The target is a lipocalin/cytosolic fatty-acid-binding domain-containing protein from Spirurina, possibly shown here as a single domain.

Target sequence: MDDFADFDKLLGKWAYESSDNFDNYMKHVGVGLITRKMACAQKPTLIITRDENKIKIVTESTFKTIVLEFELGKEFDETTGDGRKMKSIFFMENGKLIQEQKKINPEDKDSRFERYVDENGTFVIVCTSIFLST

Starting minibinder sequence: NKHERFLKKMAKYMKAILKILRKILSDKKFKKTAKIMEKVLESLEKDDDDDELGKETFKELYNILIDSLKQRGLLNEKVKKEMEKVLKKYQ

Predicted complex (target, then binder):
């Protein structure tokens, strides 16, 4: 069991390159119109670090900095960039960092994120809304 | 119609506030944020597909502006006074 061997491939500073379908994803999970438009205009920087079991993911953009601090396999409380309250857990699966984000408020929607570095050395984040998948 | 006139009035108000704050505040990150907010407003004014434009959308924009100012320690008496002047012009 070597979760950190695969996880440590994600460490570093990652510059924005492009996004696809990000506005539609945010609309489906209920992000407000202004917040979606501002988010789509951003080119954030991602900084991922680890100190023993403690992992930190920092997303820096012009109007907001978001910090996630967690340990693999341990659920924690997250407030999303647009203000939704969620229960989140991160774990490694098939070489990818998986985040399951479960709603606390019944009106919100669950989400799942996959983070990995592809064959070209690009950091990829895949966002999905779970309400349609199960 | 009344809703269309209200939306145009609120957009002018928000652009005026952003313009004044960009002029009086030197914070580099705030200026970039304000420029993005202005571009978003301009985009929404031209988009036929603005079925979500309304009072709630302008509340969202105003809250983002206030939060940005608070987080940077920029919401002082001078800023509040200038925002109030603009509000009175667009009542």
């Amino acid at each position: 069991m070597d979760d950190f061997a695969d996880f440590d491939k994600l460490l570093g500073k990652w510059a924005y390159e492009s996004s696809d379908n990000f506005d539609n994803y945010m609309k489906h999970v209920g992000v407000g119109l202004i917040t979606r438009k501002m988010a789509c205009a951003q080119k954030p920087t991602l900084i991922i670090t680890r100190d023993e079991n403690k992992i930190k993911i920092v997303t820096e953009s012009t109007f907001k900095t978001i910090v996630l601090e967690f340990e693999l396999g341990k659920e924690f409380d997250e407030t999303t960039g647009d203000g939704r309250k969620m229960k989140s857990i991160f774990f490694m699966e098939n070489g990818k960092l998986i985040q399951e984000q479960k709603k606390i408020n019944p009106e919100d929607k669950d989400s799942r994120f996959e983070r990995y570095v592809d064959e070209n050395g690009t950091f990829v984040i895949v966002c999905t809304s779970i309400f349609l998948s199960t | 119609n009344k809703h269309e006139r209200f939306l145009k009035k609120m957009a002018k108000y928000m652009k005026a506030i952003l313009k004044i704050l960009r002029k009086i505040l030197s914070d580099k990150k705030f200026k970039k944020t304000a420029k993005i907010m202005e571009k978003v407003l301009e985009s929404l004014e031209k988009d036929d597909d603005d079925d979500e434009l309304g009072k709630e959308t302008f509340k969202e924009l105003y809250n983002i502006l206030i939060d940005s100012l608070k987080q940077r320690g920029l919401l002082n008496e001078k800023v509040k006074k200038e925002m109030e002047k603009v509000l009175k012009k667009y009542q």

All structures and outcomes below are computed predictions, not experimental measurements.

The first candidate changes threonine 57 to valine, leucine 61 to lysine and isoleucine 64 to leucine in binder helix 3. All three original residues touch target Ile34, and Ile64 also touches target Met38. The candidate ranks lower, with no reliable pose, so the start remains the working design. A charged lysine may sit poorly against the nonpolar Ile34.

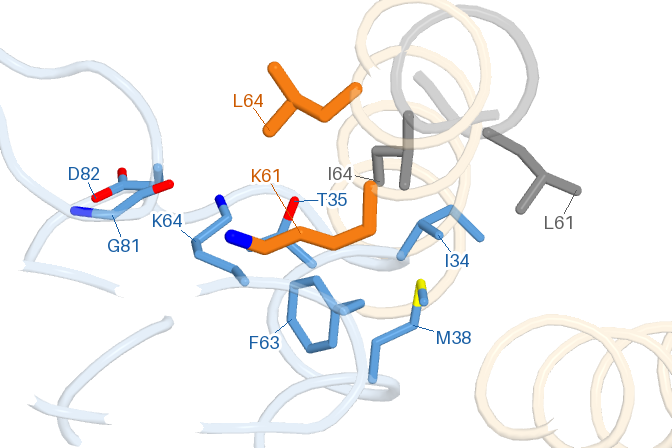
Isoleucine 64 to leucine and leucine 61 to lysine, overlaid on the earlier pose near target Ile34, Met38 and Phe63, with old side chains gray, new ones orange and target residues blue. The close-ups each come from a single predicted structure, whose polar contacts are dashed; some don't hold up in repeat predictions, and the text doesn't count them.

In binder helix 2, lysine 32 rests on target Thr62 and methionine 37 on target Met38. Changing lysine 32 to asparagine and methionine 37 to lysine is predicted to weaken binding, and the pair is dropped. The binder's placement becomes uncertain, perhaps because a charge replaces a nonpolar contact.

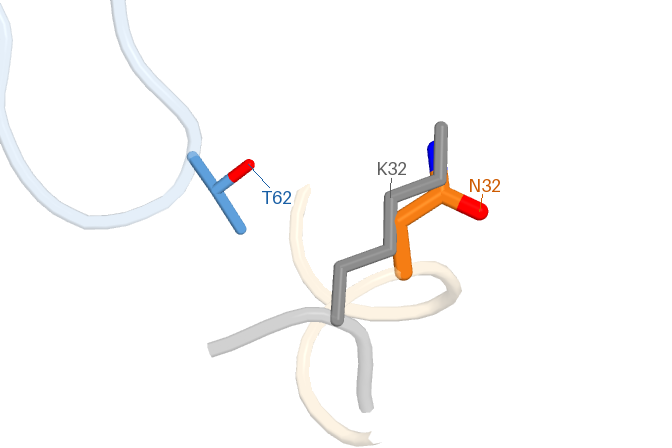
Lysine 32 to asparagine, beside target Thr62.

The next candidate changes lysine 32 to tyrosine, valine 40 to lysine and leucine 61 to isoleucine. The old residues touch target Thr62, Lys37 and Met38, and Ile34, respectively. Computed binding goes down, and the start stands. No dependable pose emerges, but the new Lys40 could be repelled by target Lys37.

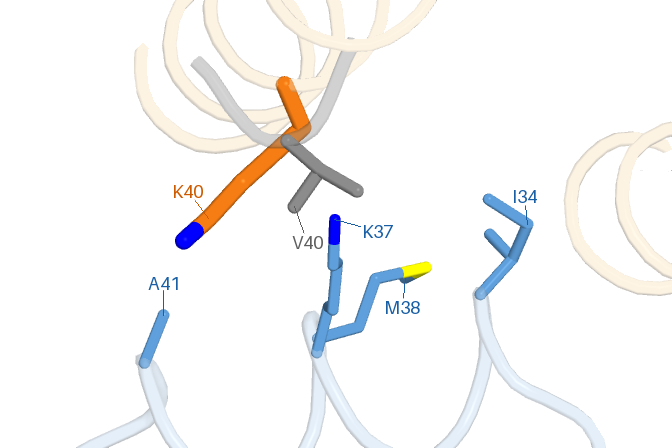
Valine 40 to lysine, near target Ile34, Lys37, Met38 and Ala41.

Threonine 57 to aspartate is now paired with isoleucine 64 to leucine, again at the positions facing target Ile34 and Met38. This candidate ranks higher and becomes the working design. Asp57 touches target Leu33 as well as Ile34, while Leu64 keeps Ile34 and trades Met38 for Thr35 and Phe63. Leucine suits a helix and may fit this patch better, though the credit is shared. Its success here suggests that the other swaps hurt the first candidate.

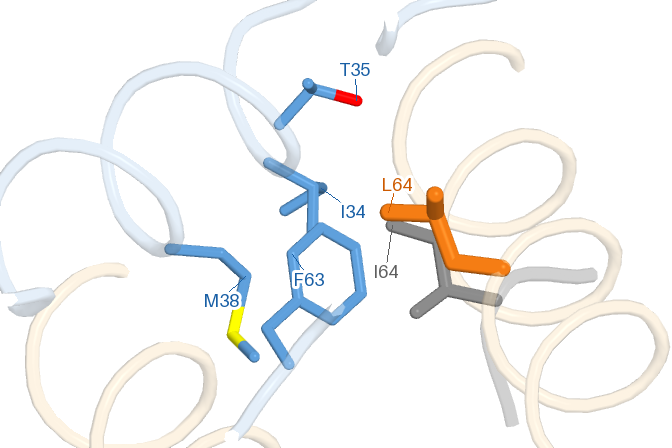
Isoleucine 64 to leucine, among target Ile34, Thr35, Met38 and Phe63.

Three swaps follow: methionine 37 to leucine, valine 40 to arginine and glutamine 71 to lysine. Binder Met37 lies against target Met38 and Phe63, Val40 meets target Lys37, and Gln71, in helix 3, grazes target residues 63 to 65. The set is strongly disfavored by the calculation and is discarded. The pose is unresolved, as it was the last time position 40 brought a positive charge toward target Lys37.

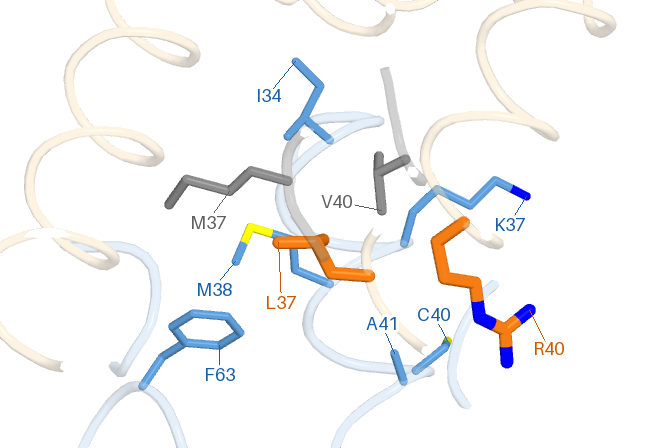
Valine 40 to arginine and methionine 37 to leucine, near target Lys37, Met38 and Phe63.

Another candidate changes lysine 35 to glutamate, aspartate 51 to glutamate and arginine 72 to lysine. Only Arg72, in helix 3, has a steady contact, a hydrogen bond to the backbone of target Thr62. Computed binding goes up, and all three swaps are kept. Glu51, in a binder loop, touches target Leu33 and forms a salt bridge with target Arg36, plausibly because glutamate reaches one carbon farther. Lys72 retains the hydrogen bond and also leans on Thr62, while Glu35 makes no lasting contact.

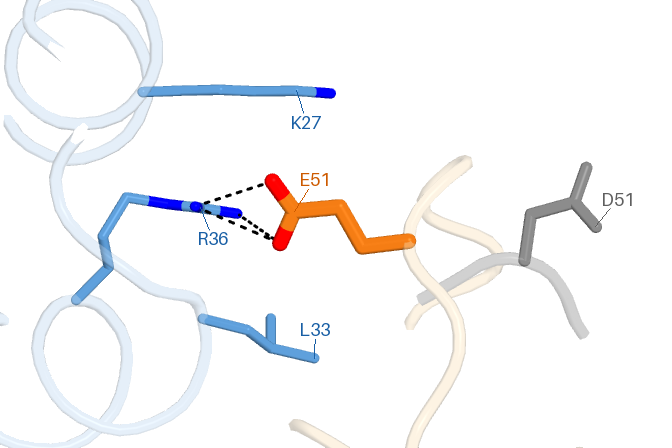
Aspartate 51 to glutamate, near target Lys27, Leu33 and Arg36.

Next come aspartate 49 to asparagine and serine 68 to isoleucine. Asp49, in the same loop, forms salt bridges with target Lys27 and Arg36, although it also lies near the like-charged Asp23. Ser68, in helix 3, hydrogen-bonds to the backbone of target Thr62 and touches Phe63. The pair is computed to be unfavorable and is not kept. Neutral Asn49 loses both salt bridges, and Ile68 touches Phe63 but has no hydroxyl to offer the backbone. Either loss could explain the decline.

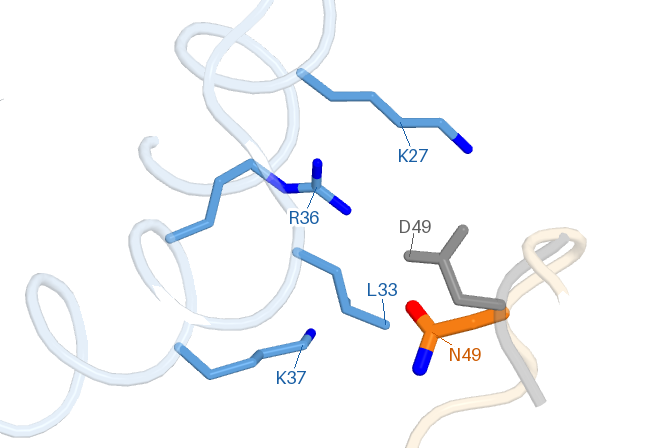
Aspartate 49 to asparagine, near target Lys27, Leu33, Arg36 and Lys37.

Aspartate 49 to asparagine returns with leucine 44 to isoleucine and aspartate 57 to arginine. Leu44, in helix 2, touches target Leu33 and Lys37, and Asp57 touches target Ile34. The candidate ranks far lower and is set aside. Ile44 shifts to Ile34 and Arg57 touches Leu33 and Ile34, but Asn49 loses contact and Glu51 loses its salt bridge to target Arg36. Removing two acids and adding a base probably suits this positively charged region poorly.

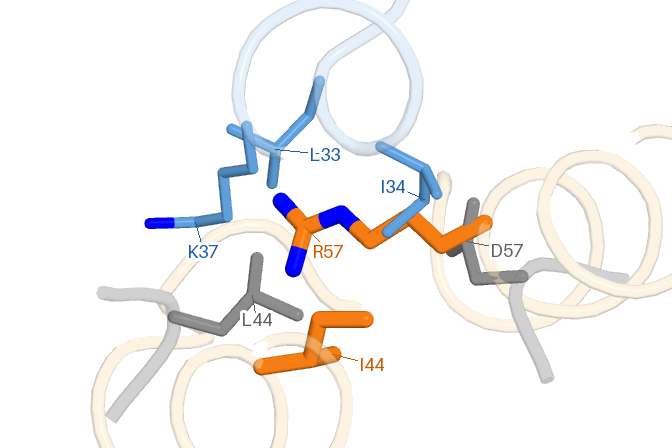
Leucine 44 to isoleucine and aspartate 57 to arginine, near target Leu33, Ile34 and Lys37.

The following candidate changes methionine 37 to tryptophan, serine 68 to tyrosine and lysine 72 to tyrosine. The first two positions touch target Phe63, and the last two hydrogen-bond to the backbone of target Thr62. Computed binding goes down sharply, leaving the working design unchanged. The complex cannot be placed with confidence; three aromatic side chains may be too bulky here.

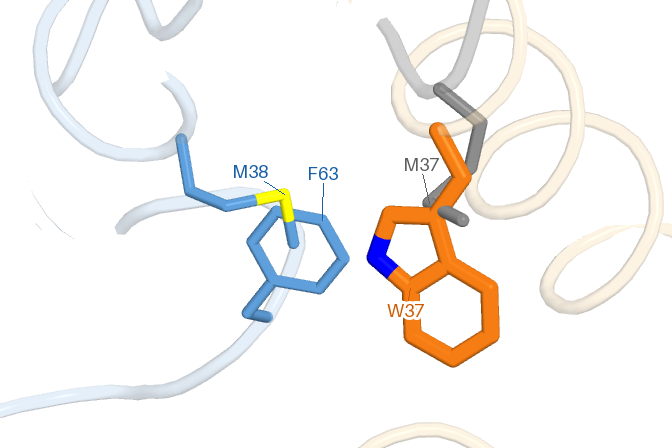
Methionine 37 to tryptophan, beside target Met38 and Phe63.

Along helix 2, lysine 32 to leucine, isoleucine 36 to alanine and serine 43 to alanine are tried together. Lys32 touches target Thr62, Ile36 touches Gln42, Thr62 and Phe63, and Ser43 brushes Lys37. The set is favored by the calculation and becomes the working design. Leu32 stays on Thr62, Ala36 meets target Met38 and Phe63, and Ala43 has no steady partner. Binder Glu60 gains a hydrogen bond to the backbone of target Thr35, and Glu51 takes over the Lys27 salt bridge from Asp49. The small, helix-favoring alanines may let the binder settle more snugly.

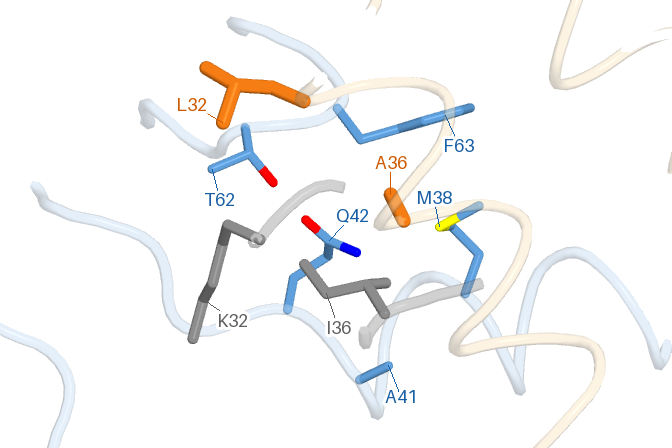
Isoleucine 36 to alanine and lysine 32 to leucine, near target Met38, Gln42, Thr62 and Phe63.

Lysine 9 to arginine and leucine 21 to phenylalanine, in helix 1, accompany lysine 39 to isoleucine in helix 2. None of the old residues steadily touches the target. The swaps are predicted to strengthen binding and are carried forward. Ile39 rests on target Ala41, and binder Leu65 gains Phe63, though a few other contacts lapse. The nonpolar match with Ala41 is a likely contributor, but Arg9 and Phe21, still without target contacts, could help through the binder's fold.

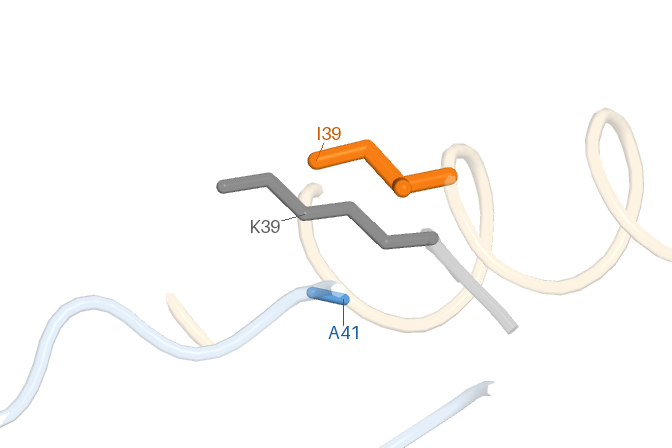
Lysine 39 to isoleucine beside target Ala41, with the old binder overlaid on the new pose.

A further candidate combines leucine 53 to isoleucine, serine 68 to isoleucine and glutamate 84 to leucine. Leu53, in a loop, skims target Leu33, and Glu84, in helix 4, has no steady contact. Ser68 now both touches target Phe63 and hydrogen-bonds to its backbone. The candidate ranks lower and is dropped. Contacts at 53 and 84 are unchanged, but Ile68 loses the hydrogen bond, and binder Leu64 and Leu65 lose Phe63. The larger side chain may crowd its neighbors off the ring.

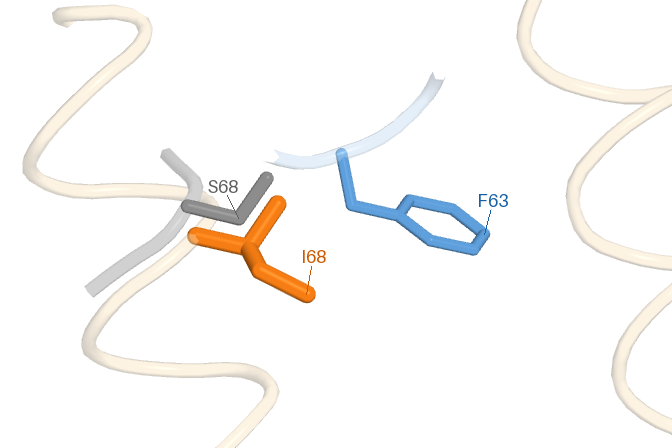
Serine 68 to isoleucine, beside target Phe63.

Alanine 34 to valine, in helix 2, and lysine 89 to arginine, in helix 4, alter residues with no steady target contact. The pair is computed to be strongly unfavorable and is discarded. Neither new residue engages the target, yet binder Ala36 loses target Phe63, and binder Asp47 loses its salt bridge to target Lys37. The contacts do not reveal why, although a branched valine might disturb the binder's helix packing.

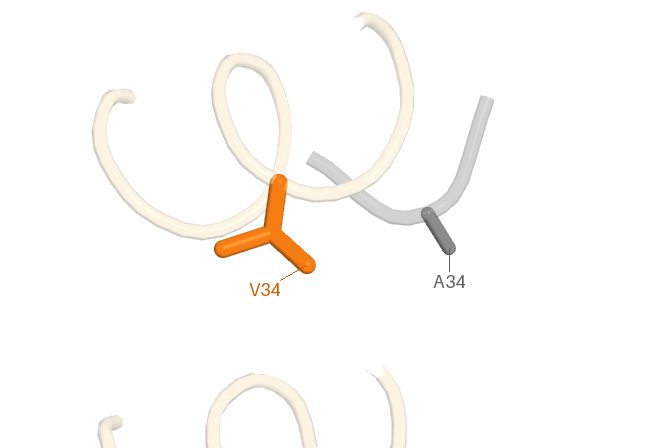
Alanine 34 to valine, with the old binder overlaid on the new pose and no target residue near enough to draw.

The next swaps are methionine 10 to leucine, glutamate 60 to aspartate and leucine 65 to tyrosine. Met10, in helix 1, grazes target Ile34, and Leu65 touches target Phe63. Glu60, in helix 3, lies against target Gly32 and Ile34 and hydrogen-bonds to the Ile34 and Thr35 backbone and the Thr35 side chain. Computed binding goes down steeply, so the working design stands. Asp60 makes none of these hydrogen bonds, probably because it is too short. Leu10 changes little, while Tyr65 adds target Met38 but may also contribute to the decline, since binder Thr33 and Ala36 lose Phe63.

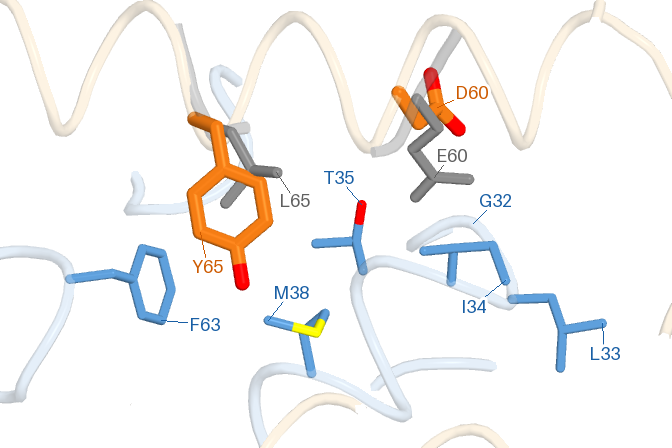
Glutamate 60 to aspartate and leucine 65 to tyrosine, near target Gly32, Ile34, Thr35, Met38 and Phe63.

Serine 68 to isoleucine, at the Phe63 contact, is then paired with leucine 74 to valine, at a loop position with no steady target partner. The pair is predicted to weaken binding and is not adopted. Val74 gains nothing, and again the backbone hydrogen bond disappears along with the Phe63 contacts of binder Leu64 and Leu65.

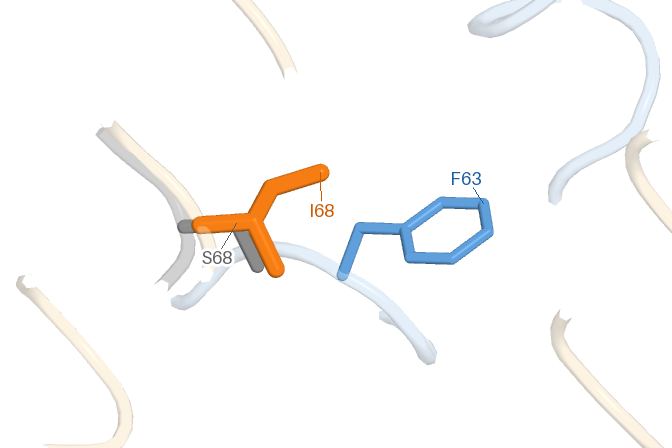
Serine 68 to isoleucine, next to target Phe63.

Another pairing joins serine 68 to isoleucine with tyrosine 13 to phenylalanine, at a helix 1 position that does not steadily meet the target. It ranks much lower and is dropped. The same losses around Phe63 recur, and binder Gln71 also loses target Thr65. Removing the tyrosine hydroxyl may add a cost within the binder, which the target contacts cannot establish.

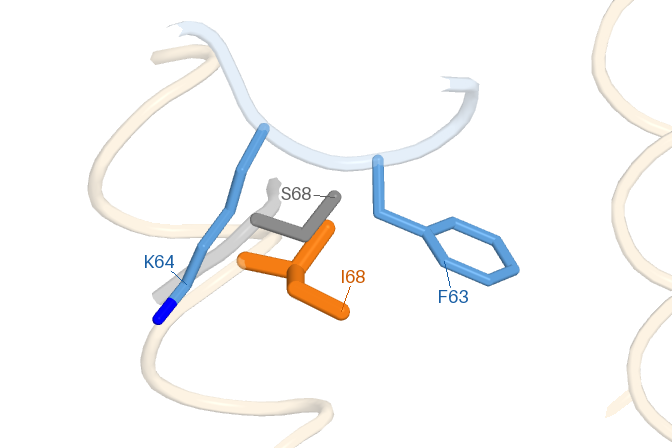
Serine 68 to isoleucine, near target Phe63 and Lys64.

Leucine 53 to isoleucine, asparagine 63 to aspartate and serine 68 to isoleucine are also combined. Leu53 skims target Leu33, Asn63 in helix 3 has no steady contact, and Ser68 holds target Phe63. The set is disfavored by the calculation and is discarded. Neither Ile53 nor Asp63 engages the target, Ile68 again lacks the hydrogen bond, and binder Asp47 loses target Lys37. Every candidate carrying Ile68 ranks lower, which points to that swap even though it is never tested alone.

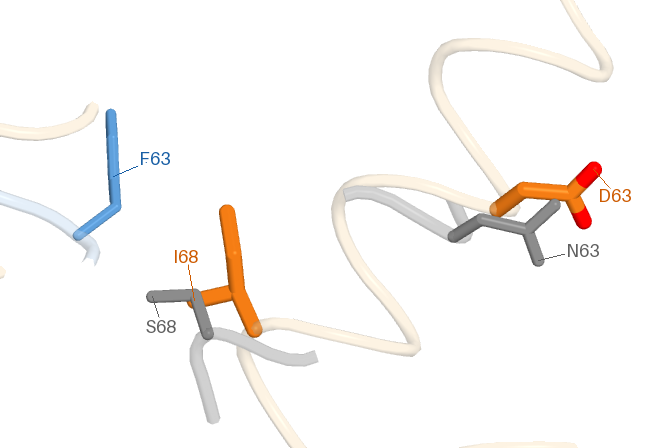
Serine 68 to isoleucine and asparagine 63 to aspartate, with target Phe63.

The best design overall is the candidate that introduces Arg9, Phe21 and Ile39. It also carries Leu32, Glu35, Ala36, Ala43, Glu51, Asp57, Leu64 and Lys72, ranks far higher than the start, and has a confidently predicted interface.

Final sequence: NKHERFLKRMAKYMKAILKIFRKILSDKKFKLTAEAMEIVLEALEKDDDDEELGKEDFKELYNLLIDSLKQKGLLNEKVKKEMEKVLKKYQ

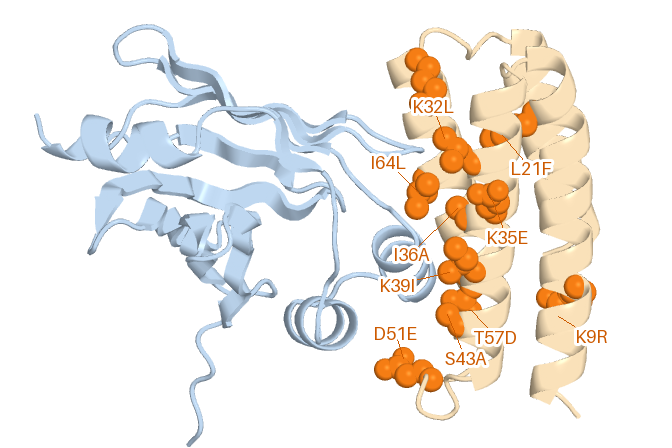
The final complex, with the target pale blue, the binder pale orange and side chains that differ from the start as orange spheres.

For this target, the predictions favor a largely nonpolar face formed by binder helices 2 and 3. Val40, Leu44, Leu61, Leu64 and Leu65 cover target Leu33, Ile34, Met38 and Phe63, with Thr33 and a small Ala36 beside Phe63 and Ile39 on Ala41. Polar anchors complete the fit: a full-length glutamate at 60 for target Ile34 and Thr35, a small hydroxyl at 68 for the Phe63 backbone, and Gln71 and Lys72 for the Thr65 and Thr62 backbone. Acidic residues at binder positions 47, 49, 51 and 57 appear to suit the region around target Lys27, Arg36 and Lys37.

The predictions disfavor candidates that put positive charge at binder positions 40, 57 or 61, replace Met37, neutralize Asp49, shorten Glu60 or enlarge Ser68. Even conservative swaps away from the target can be costly in the calculation. Because all these swaps are made in groups, the recurring patterns are firmer guides than any single position's result.